Side-chain replacements in a nanobody against a DUF6455 protein

The target is a DUF6455 domain-containing protein from Xanthobacteraceae.

Target sequence: MRVDTIDERLALFRQMMERAGLDPESTTISEEALMAAAQRCLGCRVGEECRTWLRDVPDHHPPAGFCRNVETFAAWVEQQVSEDLARREQAGSVGTGATGVA

Starting nanobody sequence: QLQLQESGPGLVKPSETLSLTCTVSGGSSHLILYAWGWIRQPPGKGLEWIGHIYFNGGTNYNPSLENRVTISVDTSKNQFSLKLSSVTAADTAVYYCAREYYDTGHGSYEVVRGQGTLVTVSS

Co-folded model of the target and the binder:
Amino acid sequence: MRVDTIDERLALFRQMMERAGLDPESTTISEEALMAAAQRCLGCRVGEECRTWLRDVPDHHPPAGFCRNVETFAAWVEQQVSEDLARREQAGSVGTGATGVA
Amino acid sequence: QLQLQESGPGLVKPSETLSLTCTVSGGSSHLILYAWGWIRQPPGKGLEWIGHIYFNGGTNYNPSLENRVTISVDTSKNQFSLKLSSVTAADTAVYYCAREYYDTGHGSYEVVRGQGTLVTVSS
């Protein structure tokens, strides 16, 4: 059975983040959390299932259930959504006294 | 914006060790996601890949240089380094540090280089 190189595995890691709608270059994800997630991916044994899923699944899809990072990615997505909504409320409330919804 | 800055001596004597450091800035997570490498260009010649390192310490080196090359990384300082031992005049070149990754969107291997620093091997 073929073993992925580190480069191949990190490429899958980046693609899995991007497919969930996460920016791999985001500064809001802590370095510690990102390192832990990358380490989980390097130790993952289902690289072929991961490639198949990435081929078949469109952008902005919920994280794959087989992925060791599924909970981590889901948490990051939830955080990003909350931050995006906060930014839109500030931008959409250009006038004085405006009251936005969350 | 990703920035790569080479630093180290511009003049090295034959038989000594060439030592360079690359400082990476522009984003808190950049060292973890990619390979970090060194490339050189001797005067009037093409680019030669030296090697690269990942955040976990794994390395790959150009087979023609591997017995003289050590690349190391310090993720806490956002730095990685090159040591090339037993240098001769043939090692005179512009040295670049680089970020390397496979871009699945384009189906190609991508390299983003620093500005480069000239290292001259001379007595």

All structures here are computed rather than measured, so every effect on binding is a prediction.

1. How does Y54->L, in the nanobody's CDR2, compare with the starting baseline? It ranks worse. Y54 lies against I6, D7 and L10 on a target helix, and with leucine the model cannot place the nanobody reliably. Losing the ring's broad surface may matter, but there are no dependable new contacts to confirm this. Y54 stays.

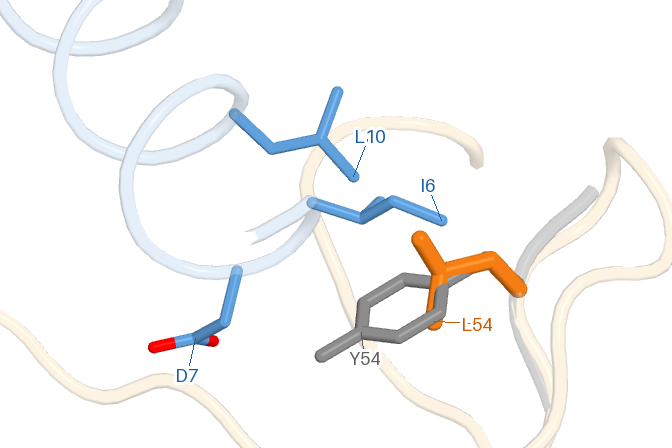
Y54->L is laid onto the earlier pose beside target I6, D7 and L10, with the old side chain gray, the new one orange and target residues blue. These views use one predicted model apiece and draw its polar contacts as dashes; the discussion ignores those that don't recur across predictions.

2. What does S28->K do in CDR1? The design is far more likely to bind, by the model. S28 only grazes target T27, whereas K28 hydrogen-bonds to the backbone of target loop residues E25, S26 and I29 and rests against E31. Binder S29 also engages the loop, while binder H30 and Y34 lose contacts with target E25. A long, positive side chain probably suits the backbone carbonyls of this acidic region. This design becomes the baseline.

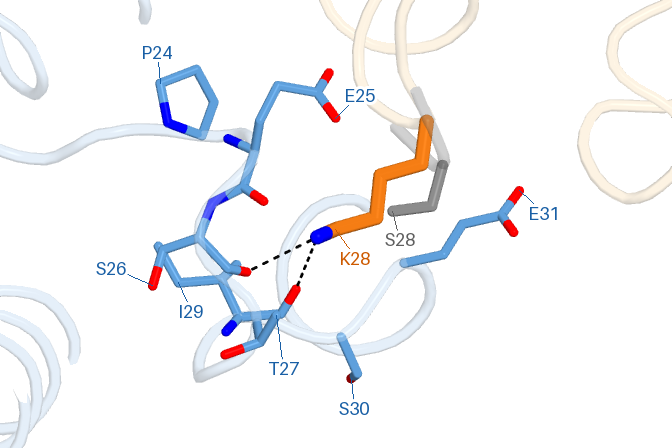
S28->K is shown with the target stretch from P24 to E31.

3. Does K28->G + S29->R + Y54->V + Y101->R change the ranking? It stays about level, so the baseline is kept. R29 takes over the lysine's hydrogen bonds to the backbone of target S26 and I29, suggesting that a neighboring position can supply the positive group. V54 touches target I6 and L10 but not D7, and R101 puts a like charge near target R14. Gains and losses may cancel.

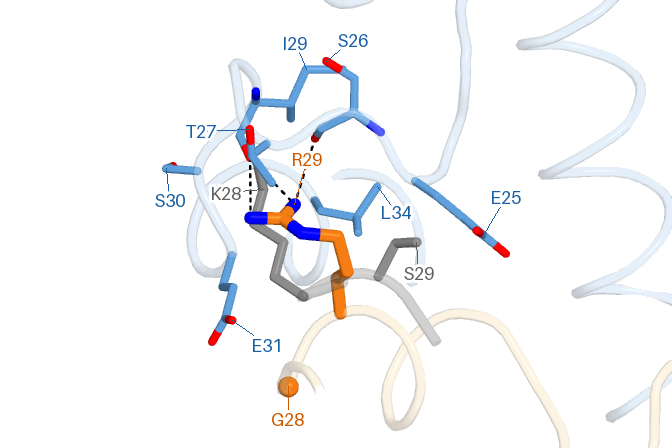
S29->R + K28->G appears beside target E25, S26, I29 and E31.

4. How does Y101->A fare in CDR3? It is superior by the score and is carried forward. Y101 leans on target R14, which alanine hardly reaches, but the neighboring binder Y102 gains contact with target D7 and E8. Removing one ring may let the next settle against the helix, more than repaying the lost contact.

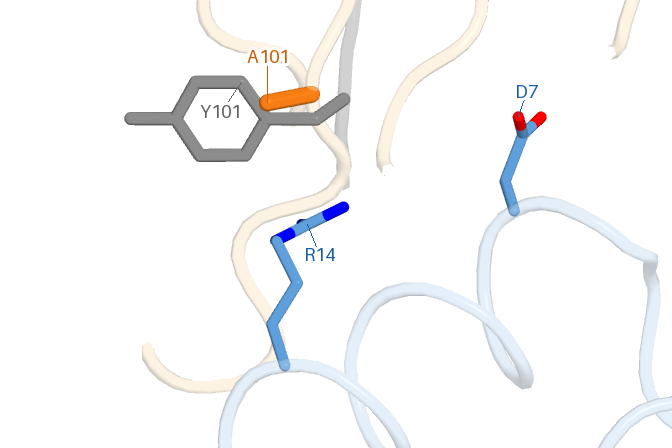
Y101->A is shown near target D7 and R14.

5. What follows from K28->S + I32->F + Y102->L + T104->I? The design ranks far worse and is set aside. F32, L102 and I104 each touch more of the target's helices than their predecessors do. However, S28 lacks the lysine's hydrogen bonds to the target loop, and binder S29 lets go of target P24 and E25. The weakened loop contact is a plausible cause, though this design cannot separate the replacements.

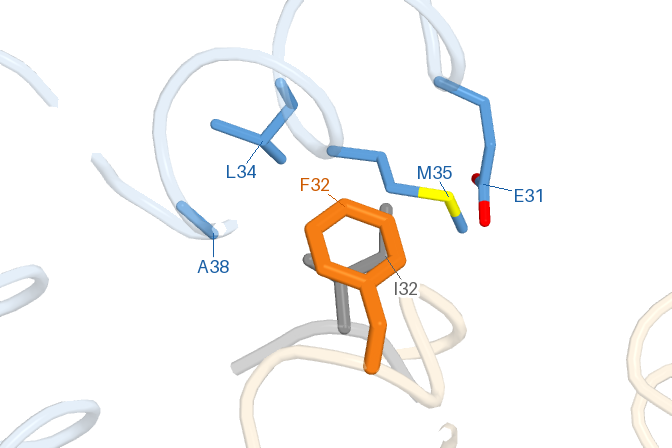
I32->F is drawn among target E31, L34, M35 and A38.

6. Where does I32->D + Y54->M + N56->S + T104->S stand? It is far less likely to bind, by the model, and the baseline holds. In the baseline, I32 meets target L34 and M35, Y54 hydrogen-bonds to target D7, T104 does so to target Q15, and N56 is peripheral. The variant has no trustworthy placement. A charged aspartate facing nonpolar side chains could be costly, but that is an inference from the old contacts.

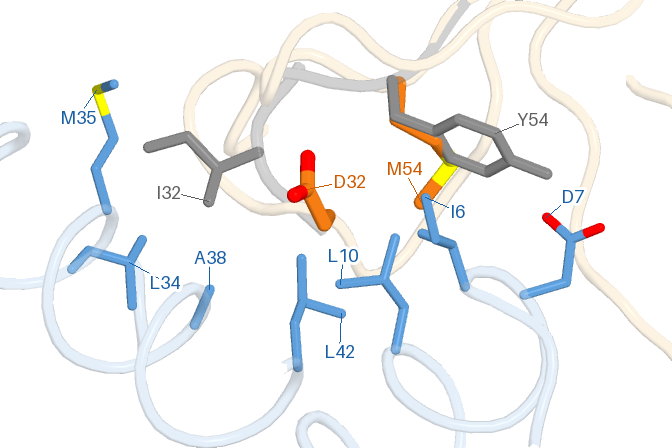
Y54->M + I32->D is laid onto the earlier pose near target I6, D7, L10, L34 and M35.

7. What is the effect of H30->R + T104->I + G105->S + Y109->V? The design ranks better and becomes the baseline. H30 only brushes target E25, but R30 hydrogen-bonds to the backbone of target P24, S26 and I29 and forms a salt bridge with E31. Binder K28 gives up its own hydrogen bonds to that loop. I104 trades a hydrogen bond to target Q15 for packing against A11, L12 and Q15. Position 105 has no persistent contact either way, and V109 loses the tyrosine's contact with target D7. R30 and I104 seem the likeliest contributors, though neither is isolated here.

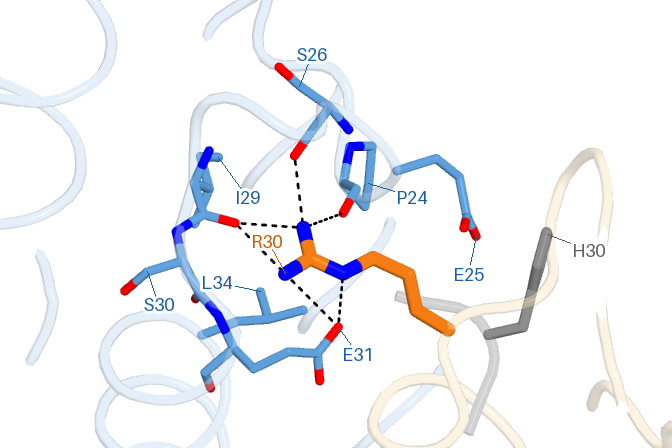
H30->R is shown with target P24, E25, S26, I29 and E31.

8. How does R30->Y + F55->M + Y102->R + I104->F compare? It is far inferior by the score and is dropped. No reliable arrangement emerges, so only the old contacts offer clues. Tyrosine cannot reproduce R30's salt bridge, methionine lacks the ring that F55 sets against target M35, A38, Q39 and L42, and both CDR3 replacements alter the surface facing target A11. Any of these could contribute.

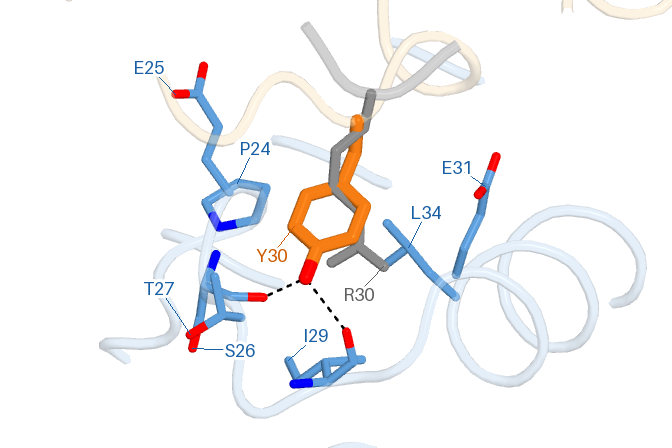
R30->Y appears with target P24, E25, S26, I29 and E31.

9. What happens with K28->S + I32->F + Y54->I + S105->G? The design ranks far worse, leaving the baseline in place. S28 loses the lysine's contact with target E25, and I54 keeps target I6 but loses D7 and its hydrogen bond. F32 touches the same target residues as isoleucine, while G105 only skims target Q15. Contacts also shift at binder L33, F55 and Y102, so no single cause stands out.

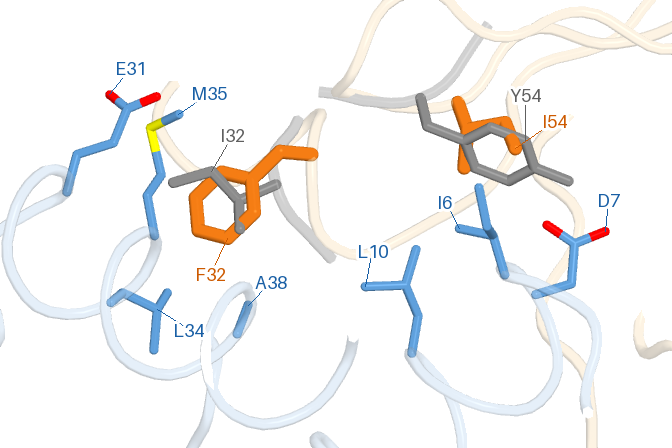
I32->F + Y54->I is shown with target I6, D7, E31, L34 and M35.

10. What does I32->F do alone? By the model, binding becomes far less likely, so I32 stays. Both side chains meet target E31, L34 and M35, so the contacts do not explain the drop. Perhaps the rigid ring fits this helix less well than a compact, branched chain. The replacement may also account for much of the loss in designs 5 and 9.

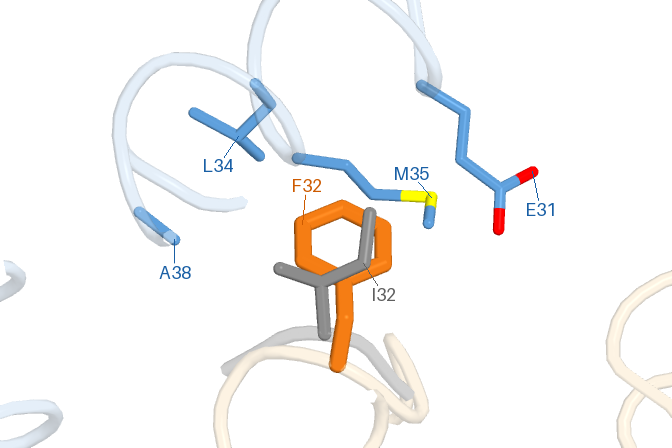
I32->F is seen beside target E31, L34, M35 and A38.

11. How does N56->Y fare in CDR2? It ranks about the same and is not adopted. N56 sits at the fringe of target I6, Q39 and L42, and tyrosine makes fuller contact with L42. Binder Y54 also gains target L10, and binder Y102 a hydrogen bond to target E8. These extra contacts bring no clear predicted benefit.

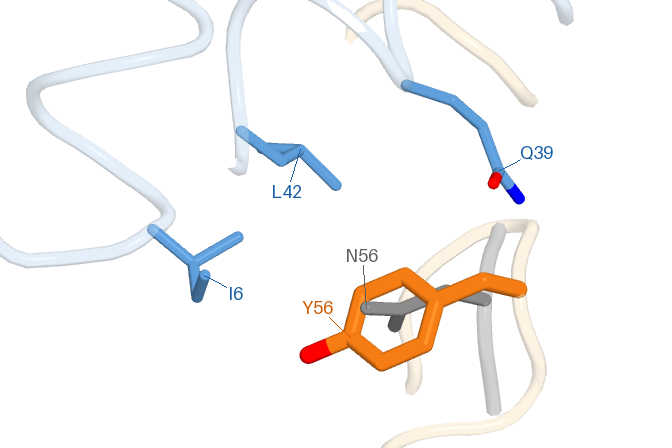
N56->Y is drawn near target I6, Q39 and L42.

12. Where does R30->T leave the design? It is inferior by the score, and R30 is retained. Threonine makes no lasting target contact, giving up the loop hydrogen bonds and the salt bridge to target E31. A new salt bridge from binder R99 to target E25 does not make up the difference. This single replacement supports a role for arginine, probably through its reach and charge.

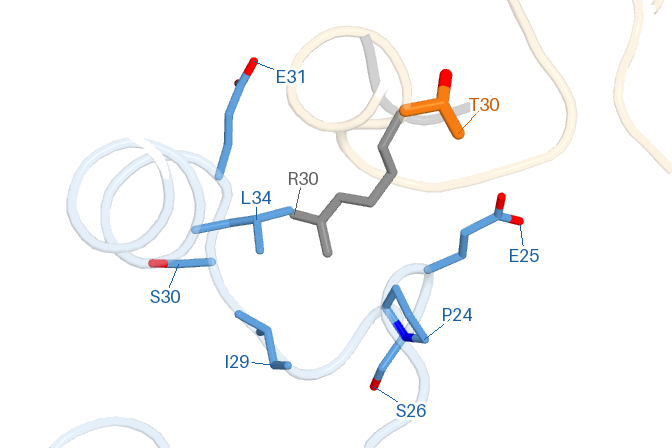
R30->T is shown beside target P24, E25, S26, I29 and E31.

13. What comes of L33->I in CDR1? The design ranks far worse, so L33 stays. Leucine nestles among target F13, R14, P24, E25 and L34, with its backbone hydrogen-bonded to R14. Isoleucine keeps all of this except the E25 contact, a small change for so large an effect. Branching closer to the backbone may fit poorly where the target's helices and loop meet.

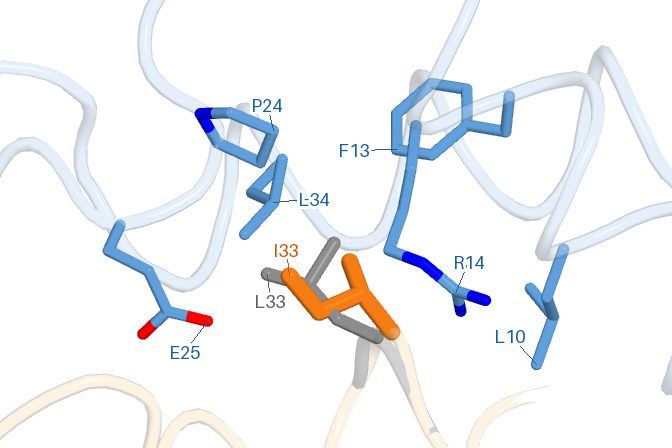
L33->I appears among target F13, R14, P24, E25 and L34.

14. How does K28->N + R30->L + H52->R + F55->D compare with the baseline? It is far less likely to bind, by the model, and is not kept. The nanobody adopts a different pose, in which L30 touches target E32 in place of the loop and D55 scarcely reaches target Q39. N28 and R52 make no stable contact. Removing both the positive loop-facing groups and an aromatic contact plausibly undermines the original pose.

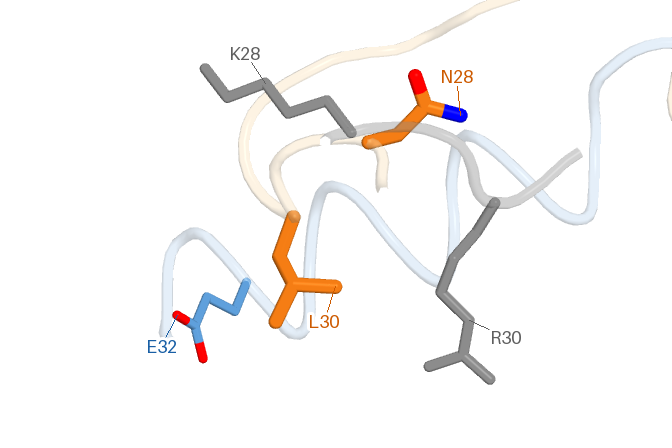
R30->L + K28->N is shown near target E32, with the old binder laid onto the new pose.

15. What results from S29->D + R30->K + Y54->L + N56->D? The design is far inferior by the score, and the baseline stands. S29 and R30 normally hold the target loop and Y54 bonds to target D7, but the variant's placement is too uncertain to compare. Lysine preserves the positive charge, yet D29 may repel target E25, and Y54->L already ranks worse alone in design 1. Whether lysine could serve at position 30 remains open.

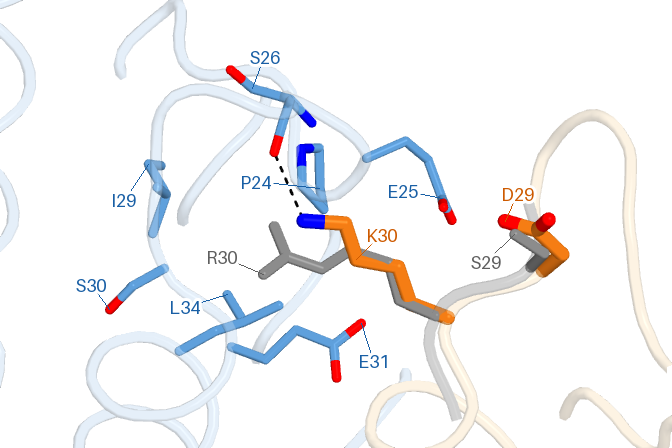
R30->K + S29->D is drawn with target P24, E25, S26, I29 and E31.

16. What is the effect of I32->N? It ranks far worse, and I32 is kept. Asparagine still touches target L34 and M35 and adds hydrogen bonds to E31, while binder L33 loses target E25. The new bonds probably fail to repay the cost of taking a polar amide out of water and setting it against nonpolar side chains.

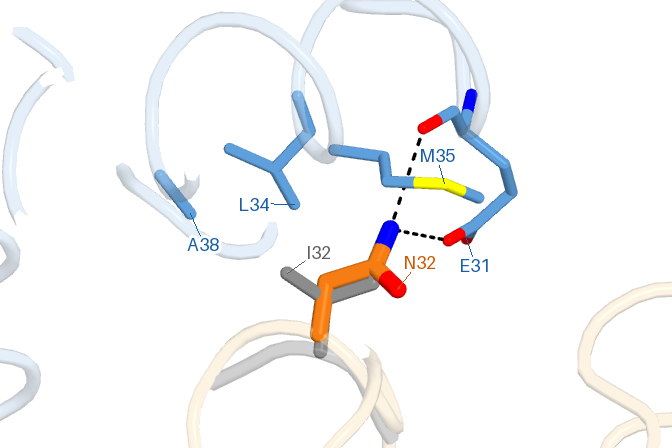
I32->N is shown among target E31, L34, M35 and A38.

The best overall is design 7, which ranks far better than the start and has a confidently predicted interface. It carries S28->K + H30->R + Y101->A + T104->I + G105->S + Y109->V.

Final nanobody sequence: QLQLQESGPGLVKPSETLSLTCTVSGGKSRLILYAWGWIRQPPGKGLEWIGHIYFNGGTNYNPSLENRVTISVDTSKNQFSLKLSSVTAADTAVYYCAREAYDISHGSVEVVRGQGTLVTVSS

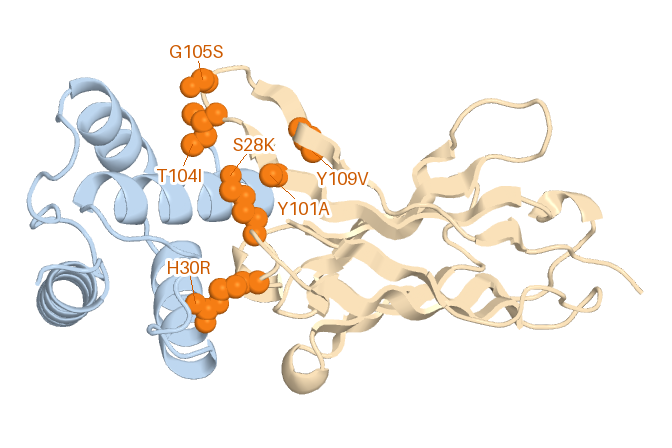
The whole final complex shows the target in pale blue, the binder in pale orange and the side chains that differ from the start as orange spheres.

Against this target, the predictions favor a long, positive CDR1 side chain that hydrogen-bonds to the target loop backbone at S26 and I29. Binder K28, R29 and R30 each fill that role in different designs, and R30 adds a salt bridge to target E31. Beside it, they favor aliphatic side chains of particular shape: isoleucine at binder position 32, against target L34 and M35, and leucine at 33, between target F13, P24 and L34.

In CDR2, the favored design keeps Y54 against target I6 and D7, and F55 along the target helix from M35 to L42. The case for aromatic rings here is less firm, since V54 is tolerated in one combination and F55 is never replaced alone. In CDR3, the predictions prefer alanine to tyrosine at 101, with Y102 and I104 covering the helix around target A11, although the latter two are not tested singly.

The predictions argue against phenylalanine or asparagine at binder position 32, isoleucine at 33, threonine at 30 and leucine at 54. They also suggest that shape and chemical fit count for more than simply adding contacts.